# Side-chain preferences of a minibinder against a Bacteroidota HMA domain

An aspartate in an acidic loop is the most distinctive residue of this site on an HMA domain-containing protein from Bacteroidota. Helices 1 and 2 of a 79-residue minibinder converge on it, while helix 3 lies across the neighbouring strands.

Target sequence: MVEVFKTNVQENFNAEYLLHHLRQKFPECRINFDLDDCDRILRLEGPSVCSVTVAELLGIHGFTCAILD

Starting design: MSLRERQEAYIKALLRRARRAYVEEGPPLKPAYVRQLEILKRLAKRWGFTKKEFMIAVFDVMDEVQAEAARRSGRPPSQ

Folding the sequences together gives this model.
């Protein structure tokens, strides 16, 4: 299962901070940002990805997150 | 090989070339890499790929190229 999100994460240090938390929440997923994309794309690939949980986690830390159609 | 598969392979080949150059040369190539991403995104859209399908291909290439680079750089020193 692959879910892809657009975000407003700009800087690598924020992405690494979020990845730390995301990987704790989804330890069986491959999780990466592409900050070189204009939409600052986040990918989670693995079992049982919950898009609501991903959006809530980014939101708690002040970042936006929406599913990419 | 179907037309769709050939189109995907073509896009991934160009992404791979651009990504390798960016990984090897670093920040000076970021504007060129970003421009190539946008060009290929528009081509993929013209060929009927969704943005999600295009970005999955981008991430597949990023994973592949990162693995290549790790092998070329060797192992970190044992500390």
């Amino acid at each position: 299962m692959v879910e892809v999100f657009k975000t407003n994460v700009q800087e690598n240090f924020n992405a690494e901070y979020l990845l730390h938390h995301l990987r704790q929440k989804f330890p069986e997923c491959r999780i990466n940002f592409d900050l070189d994309d204009c939409d600052r794309i986040l990918r989670l690939e693995g079992p049982s990805v919950c898009s609501v949980t991903v959006a809530e986690l980014l939101g708690i830390h002040g970042f936006t997150c929406a599913i990419l159609d | 090989m179907s037309l769709r598969e050939r189109q995907e392979a073509y896009i991934k080949a160009l992404l791979r070339r651009a990504r390798r150059a960016y990984v090897e040369e670093g920040p000076p190539l970021k504007p060129a890499y970003v421009r190539q991403l946008e060009i290929l995104k528009r081509l993929a859209k013209r060929w009927g790929f969704t943005k999600k399908e295009f970005m999955i291909a981008v991430f597949d290439v990023m994973d592949e190229v990162q693995a290549e680079a790790a092998r070329r750089s060797g192992r970190p020193p044992s500390q």

All structures and binding outcomes here are computed predictions, with no measured affinities behind them. Each candidate carries one mutation in the binder and is compared with the working design, the best variant up to that point.

## Helix 3 on the strands

With Phe59→Gln, the first candidate is expected to be a much weaker binder. Phe59, on helix 3, rests against the target's Asn32, Phe33, Asp34, Ile41 and Arg43. Glutamine probably cannot replace that broad, flat, nonpolar surface, and the variant has no reliable placement on the target.

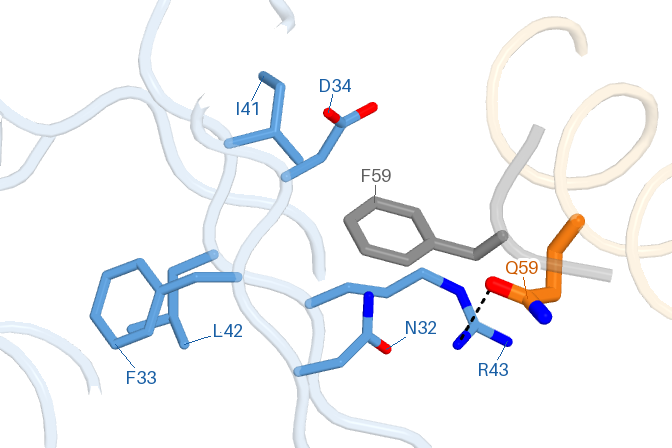
Phe59→Gln beside target Asn32, Phe33, Asp34, Ile41 and Arg43, with the old side chain gray, the new one orange and target residues blue. Here and below, any dashes link polar atoms that lie close in one sampled model; the text goes by what most predictions agree on, which may be fewer bonds.

Asp63→Gly is also expected to give a much weaker binder. One turn along the helix from Phe59, Asp63 forms salt bridges with target Arg30 and Arg43. Glycine removes the charge and may loosen the helix, either of which could explain why no dependable complex emerges.

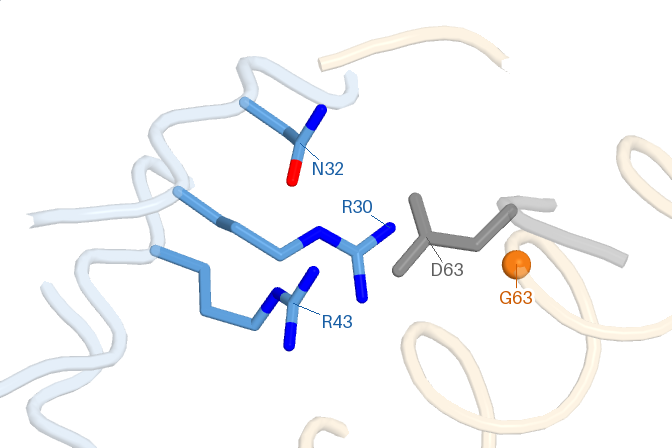
Asp63→Gly with target Arg30, Asn32 and Arg43.

## The acidic loop and the strand face

The candidate carrying Arg19→Glu is expected to bind far more weakly. Arg19 reaches from helix 1 to pair with Asp36, the target's central loop aspartate. The variant's position is uncertain, but reversing the charge presumably turns attraction into repulsion.

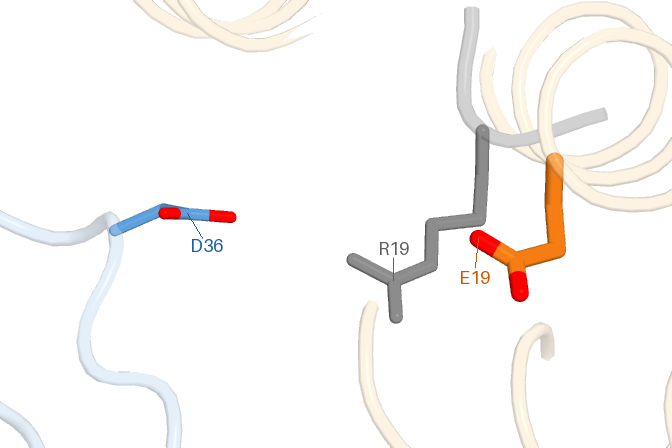
Arg19→Glu with target Asp36.

A weaker binder is expected from Asp63→Gln, although the loss is smaller than with glycine. Glutamine suits a helix and can form hydrogen bonds, which may soften the loss of the salt bridges to target Arg30 and Arg43. The modelled complex is too uncertain to confirm this.

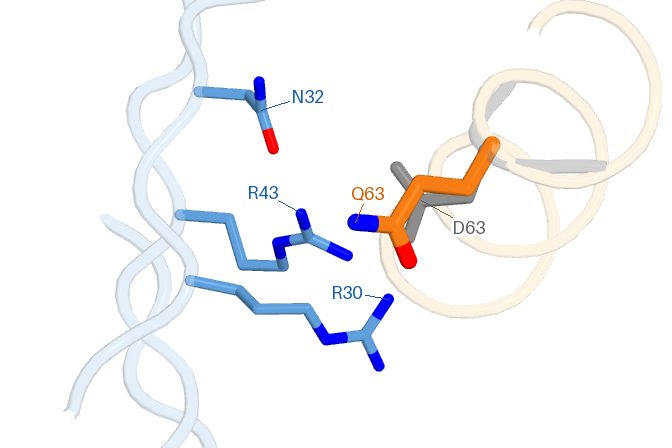
Asp63→Gln, laid onto the earlier design's pose, with target Arg30, Asn32 and Arg43.

Tyr22→Phe leaves expected binding about the same, and tyrosine is retained. On helix 1, Tyr22 lies against target Asp36 and hydrogen-bonds to it, whereas phenylalanine lacks the hydroxyl and makes no consistent contact. The binder also loses the Arg19 salt bridge, the Lys52 hydrogen bond to the backbone of target Val2, and the packing of Met62 against target Asp34. The contacts do not explain why these losses cost so little.

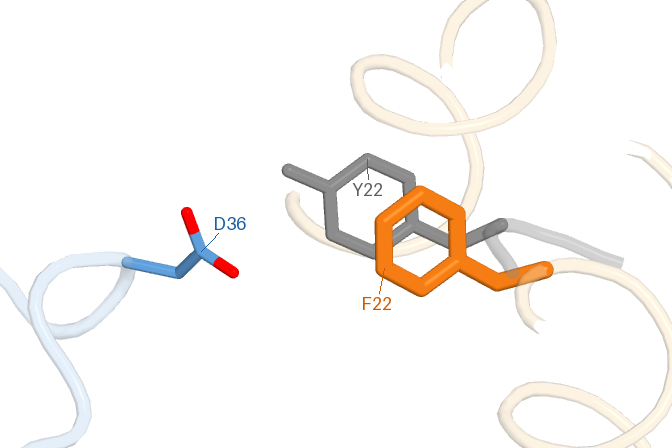
Tyr22→Phe with target Asp36.

Phe59→Met is expected to make a much weaker binder. Methionine keeps the position hydrophobic, yet the candidate finds no convincing fit. The strand surface around target Phe33 and Ile41 seems to need the shape and rigidity of a ring as well as nonpolar character.

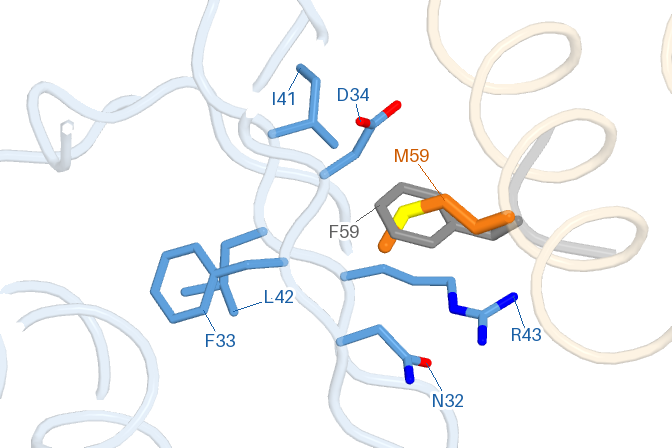
Phe59→Met with target Asn32, Phe33, Asp34, Ile41 and Arg43.

For Phe59→Tyr, the expectation is again a much weaker binder. Tyrosine keeps the ring and adds only a hydroxyl, but the binding geometry becomes uncertain. The hydroxyl may lack room against the strands, or be buried without a partner. Phe59 stays, and the starting sequence remains the working design.

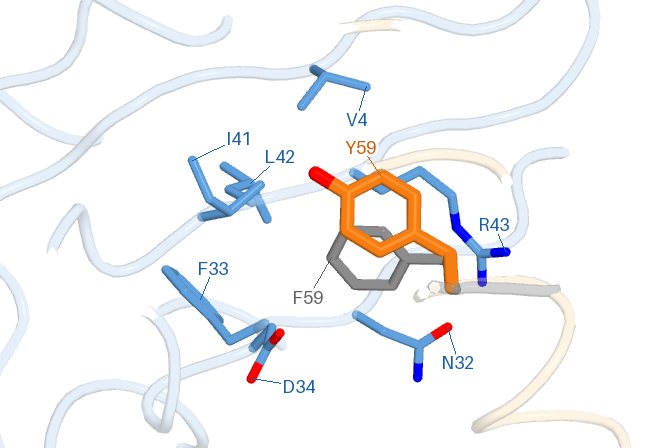
Phe59→Tyr, laid onto the earlier design's pose, with target Val4, Asn32, Phe33, Asp34, Ile41 and Arg43.

## The target's C-terminus and acidic loop

The Lys51→Gln candidate is expected to be a stronger binder and becomes the working design. Lys51, at the start of helix 3, forms a salt bridge with target Asp39 and leans on Leu68. Glutamine gives up the bridge but keeps the packing, and its backbone hydrogen-bonds to that of target Asp69. Binder Asp60 also ceases to sit near the like-charged target Glu45. A small resettling of the helix may therefore outweigh the lost ion pair.

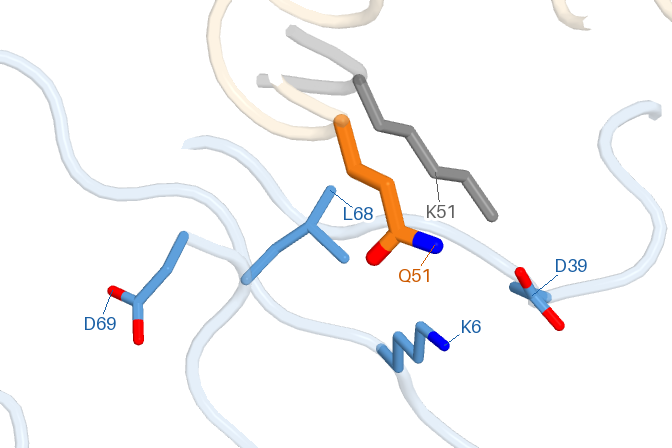
Lys51→Gln with target Lys6, Asp39, Leu68 and Asp69.

Lys30→Phe is expected to produce a far weaker binder. From helix 2, Lys30 lies against target Asp36 and forms a salt bridge with it. A bulky, uncharged ring is probably a poor partner for that carboxylate, and the variant cannot be placed reliably.

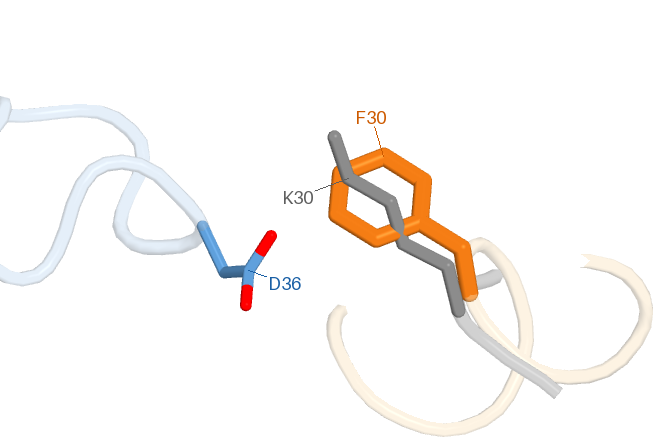
Lys30→Phe, laid onto the earlier design's pose, with target Asp36.

With Arg19→Val, a much weaker binder is likewise expected. Valine has neither the reach nor the charge to bridge to target Asp36, and no clear binding mode appears. Since neutral and acidic replacements both fare badly, repulsion alone seems insufficient to explain the sensitivity of this position.

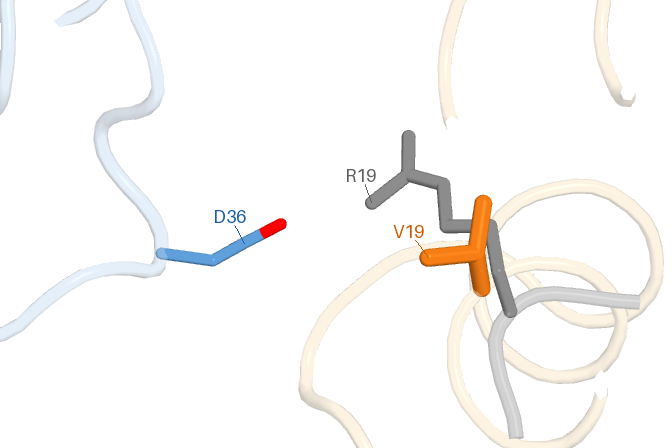
Arg19→Val, laid onto the earlier design's pose, with target Asp36.

## Along helix 3

Gln66→Arg is expected to yield a stronger binder and is carried forward with Gln51. Gln66, farther along helix 3, has no lasting contact with the target, and arginine only grazes target Asn32. That contact hardly explains the gain, although extra positive charge may suit a target that is acidic overall.

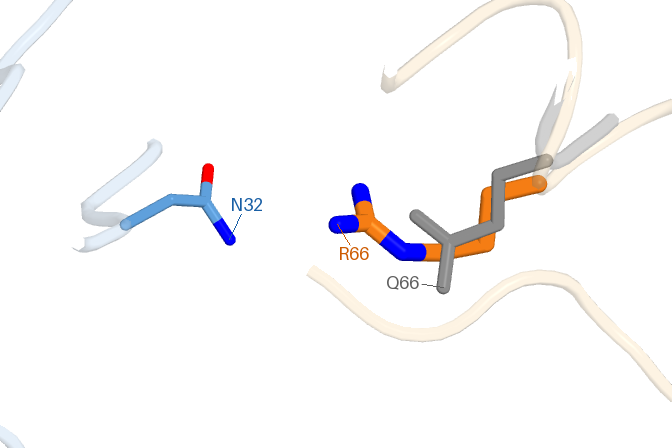
Gln66→Arg with target Asn32.

The Asp63→Ser candidate is expected to be a much weaker binder. Serine is polar but short and neutral, so it cannot reproduce the salt bridges to target Arg30 and Arg43. The complex is poorly defined, suggesting that a hydroxyl is no substitute for the carboxylate.

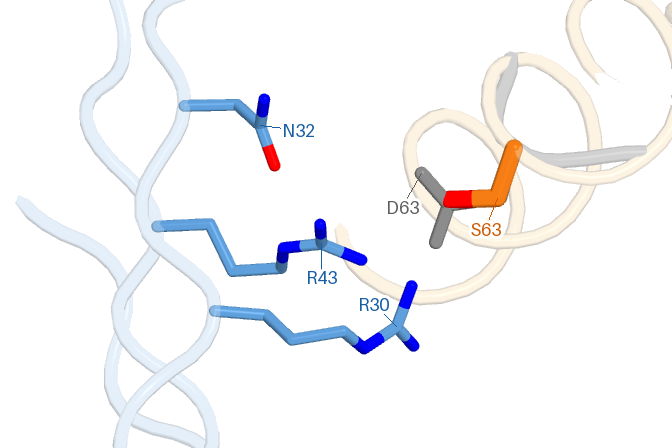
Asp63→Ser, laid onto the earlier design's pose, with target Arg30, Asn32 and Arg43.

From Val58→Ile, too, a much weaker binder is expected. Val58 only brushes target Asp34, so its contacts do not account for so large an effect, and the variant offers no trustworthy arrangement to inspect. The added carbon might disturb packing within the binder.

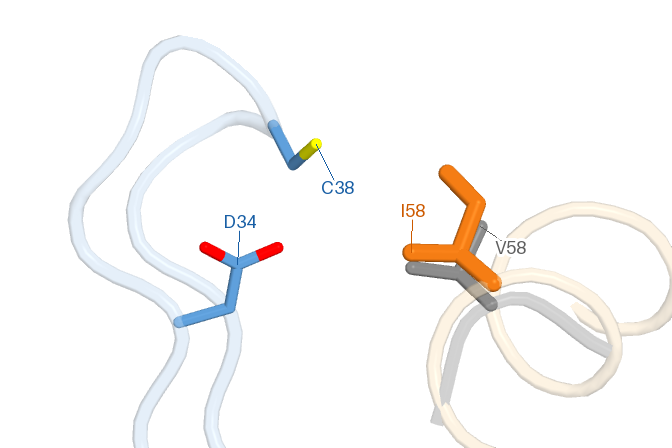
Val58→Ile with target Asp34 and Cys38.

Lys52→Leu is expected to weaken binding greatly. In the working design, Lys52 touches both ends of the target chain, hydrogen-bonding to the Val2 backbone, pairing with Glu3 and lying against Val4 and Asp69. Leucine can supply nonpolar bulk but neither polar interaction, which probably explains why the candidate has no settled position.

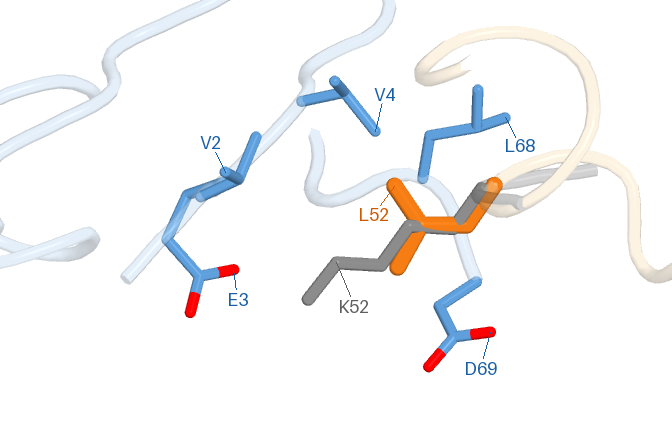
Lys52→Leu, laid onto the earlier design's pose, with target Val2, Glu3, Val4, Leu68 and Asp69.

With Asp63→Tyr, the candidate is expected to be a far weaker binder. An aromatic ring can in principle stack on arginine, but no credible arrangement replaces the salt bridges to target Arg30 and Arg43. Glycine, glutamine, serine and tyrosine differ widely in size, so their shared lack of negative charge is the likeliest cause of the losses.

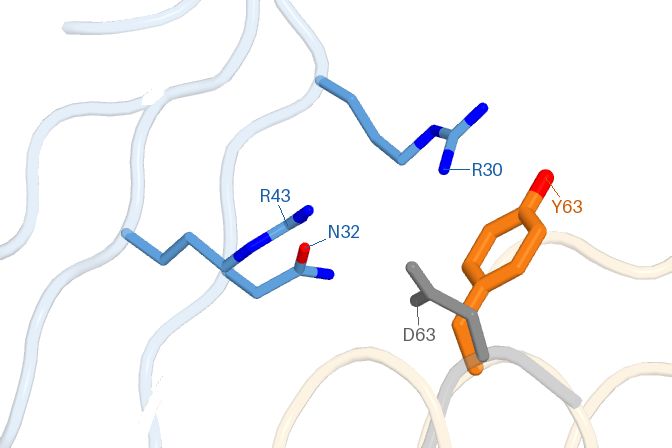
Asp63→Tyr with target Arg30, Asn32 and Arg43.

## Around the loop aspartates

Lys30→Arg is expected to give a much stronger binder and enters the working design. Both residues form a salt bridge from helix 2 to target Asp36, so the partner is unchanged. Arginine's longer reach and flat guanidinium group may fit the carboxylate better, a reading consistent with the poor result for uncharged phenylalanine. The gain comes even though binder Asp60 again approaches target Glu45.

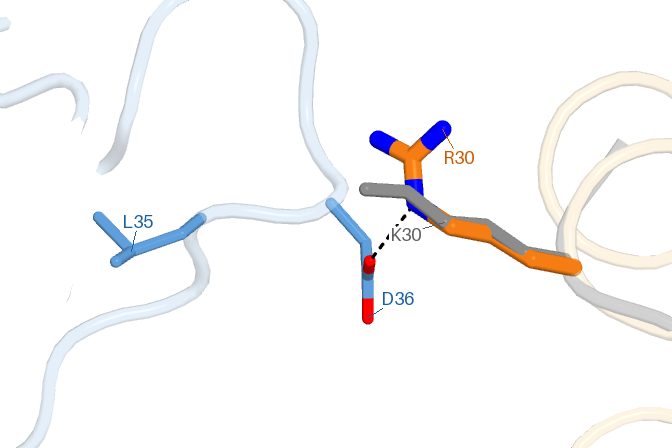
Lys30→Arg with target Leu35 and Asp36.

A stronger binder is expected from Met55→Arg, which is also kept. Met55, on helix 3, sits against target Asp37, Ile41 and Leu68. Arginine preserves the packing with Ile41 and Leu68 while forming salt bridges with Asp37 and Asp39, so its hydrocarbon stem and charged tip appear to match this mixed surface. Binder Lys41 loses its bridge to target Asp37, but binder Glu38 and Asp60 no longer lie near target Asp37 and Glu45, respectively, which may relieve repulsion.

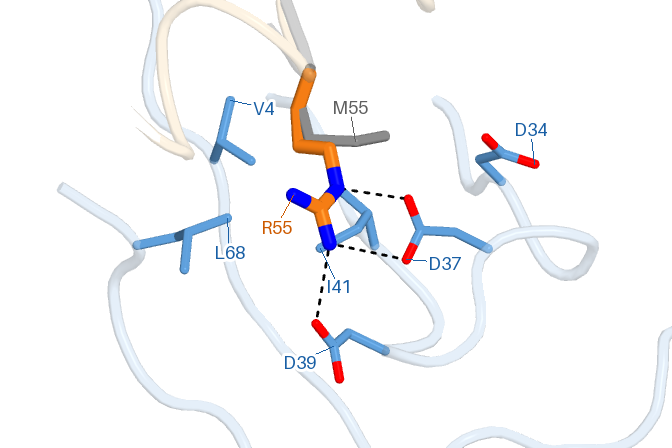
Met55→Arg with target Asp37, Asp39, Ile41 and Leu68.

## The interface as a whole

The best design combines Lys30→Arg/Lys51→Gln/Met55→Arg/Gln66→Arg. It is expected to be a much stronger binder than the starting design, and its interface is predicted with confidence.

Final design: MSLRERQEAYIKALLRRARRAYVEEGPPLRPAYVRQLEILKRLAKRWGFTQKEFRIAVFDVMDEVRAEAARRSGRPPSQ

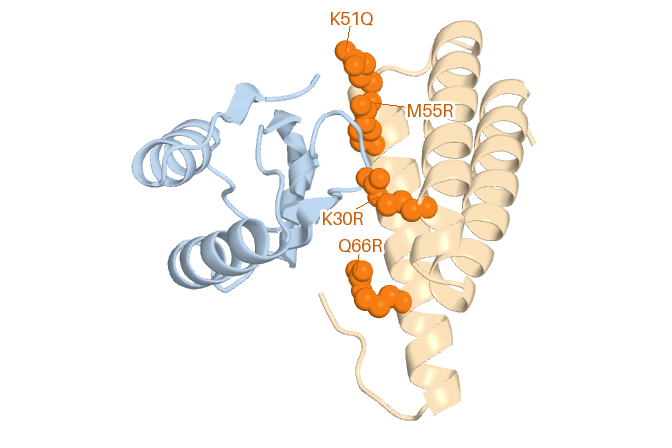
The final complex, with the target pale blue, the binder pale orange and side chains that differ from the start shown as orange spheres.

At the acidic loop, the predictions favor long, positive side chains: binder Arg19 and Arg30 at target Asp36, and binder Arg55 at target Asp37 and Asp39. On the strands, they favor phenylalanine at binder position 59 and aspartate at 63, the latter facing target Arg30 and Arg43. Binder Lys52 supplies both charge and packing where the target's termini meet.

At the margins, binder position 22 accepts tyrosine or phenylalanine, and glutamine is preferred to lysine at 51, although only its packing against target Leu68 persists in the final model. Arginine is preferred to glutamine at 66 for unclear reasons, since it ends up near the like-charged target Arg30 and Arg43.

The predictions argue against removing the charge at binder positions 19, 30, 52 or 63, enlarging Val58 to isoleucine, or replacing Phe59, even with a residue as similar as tyrosine.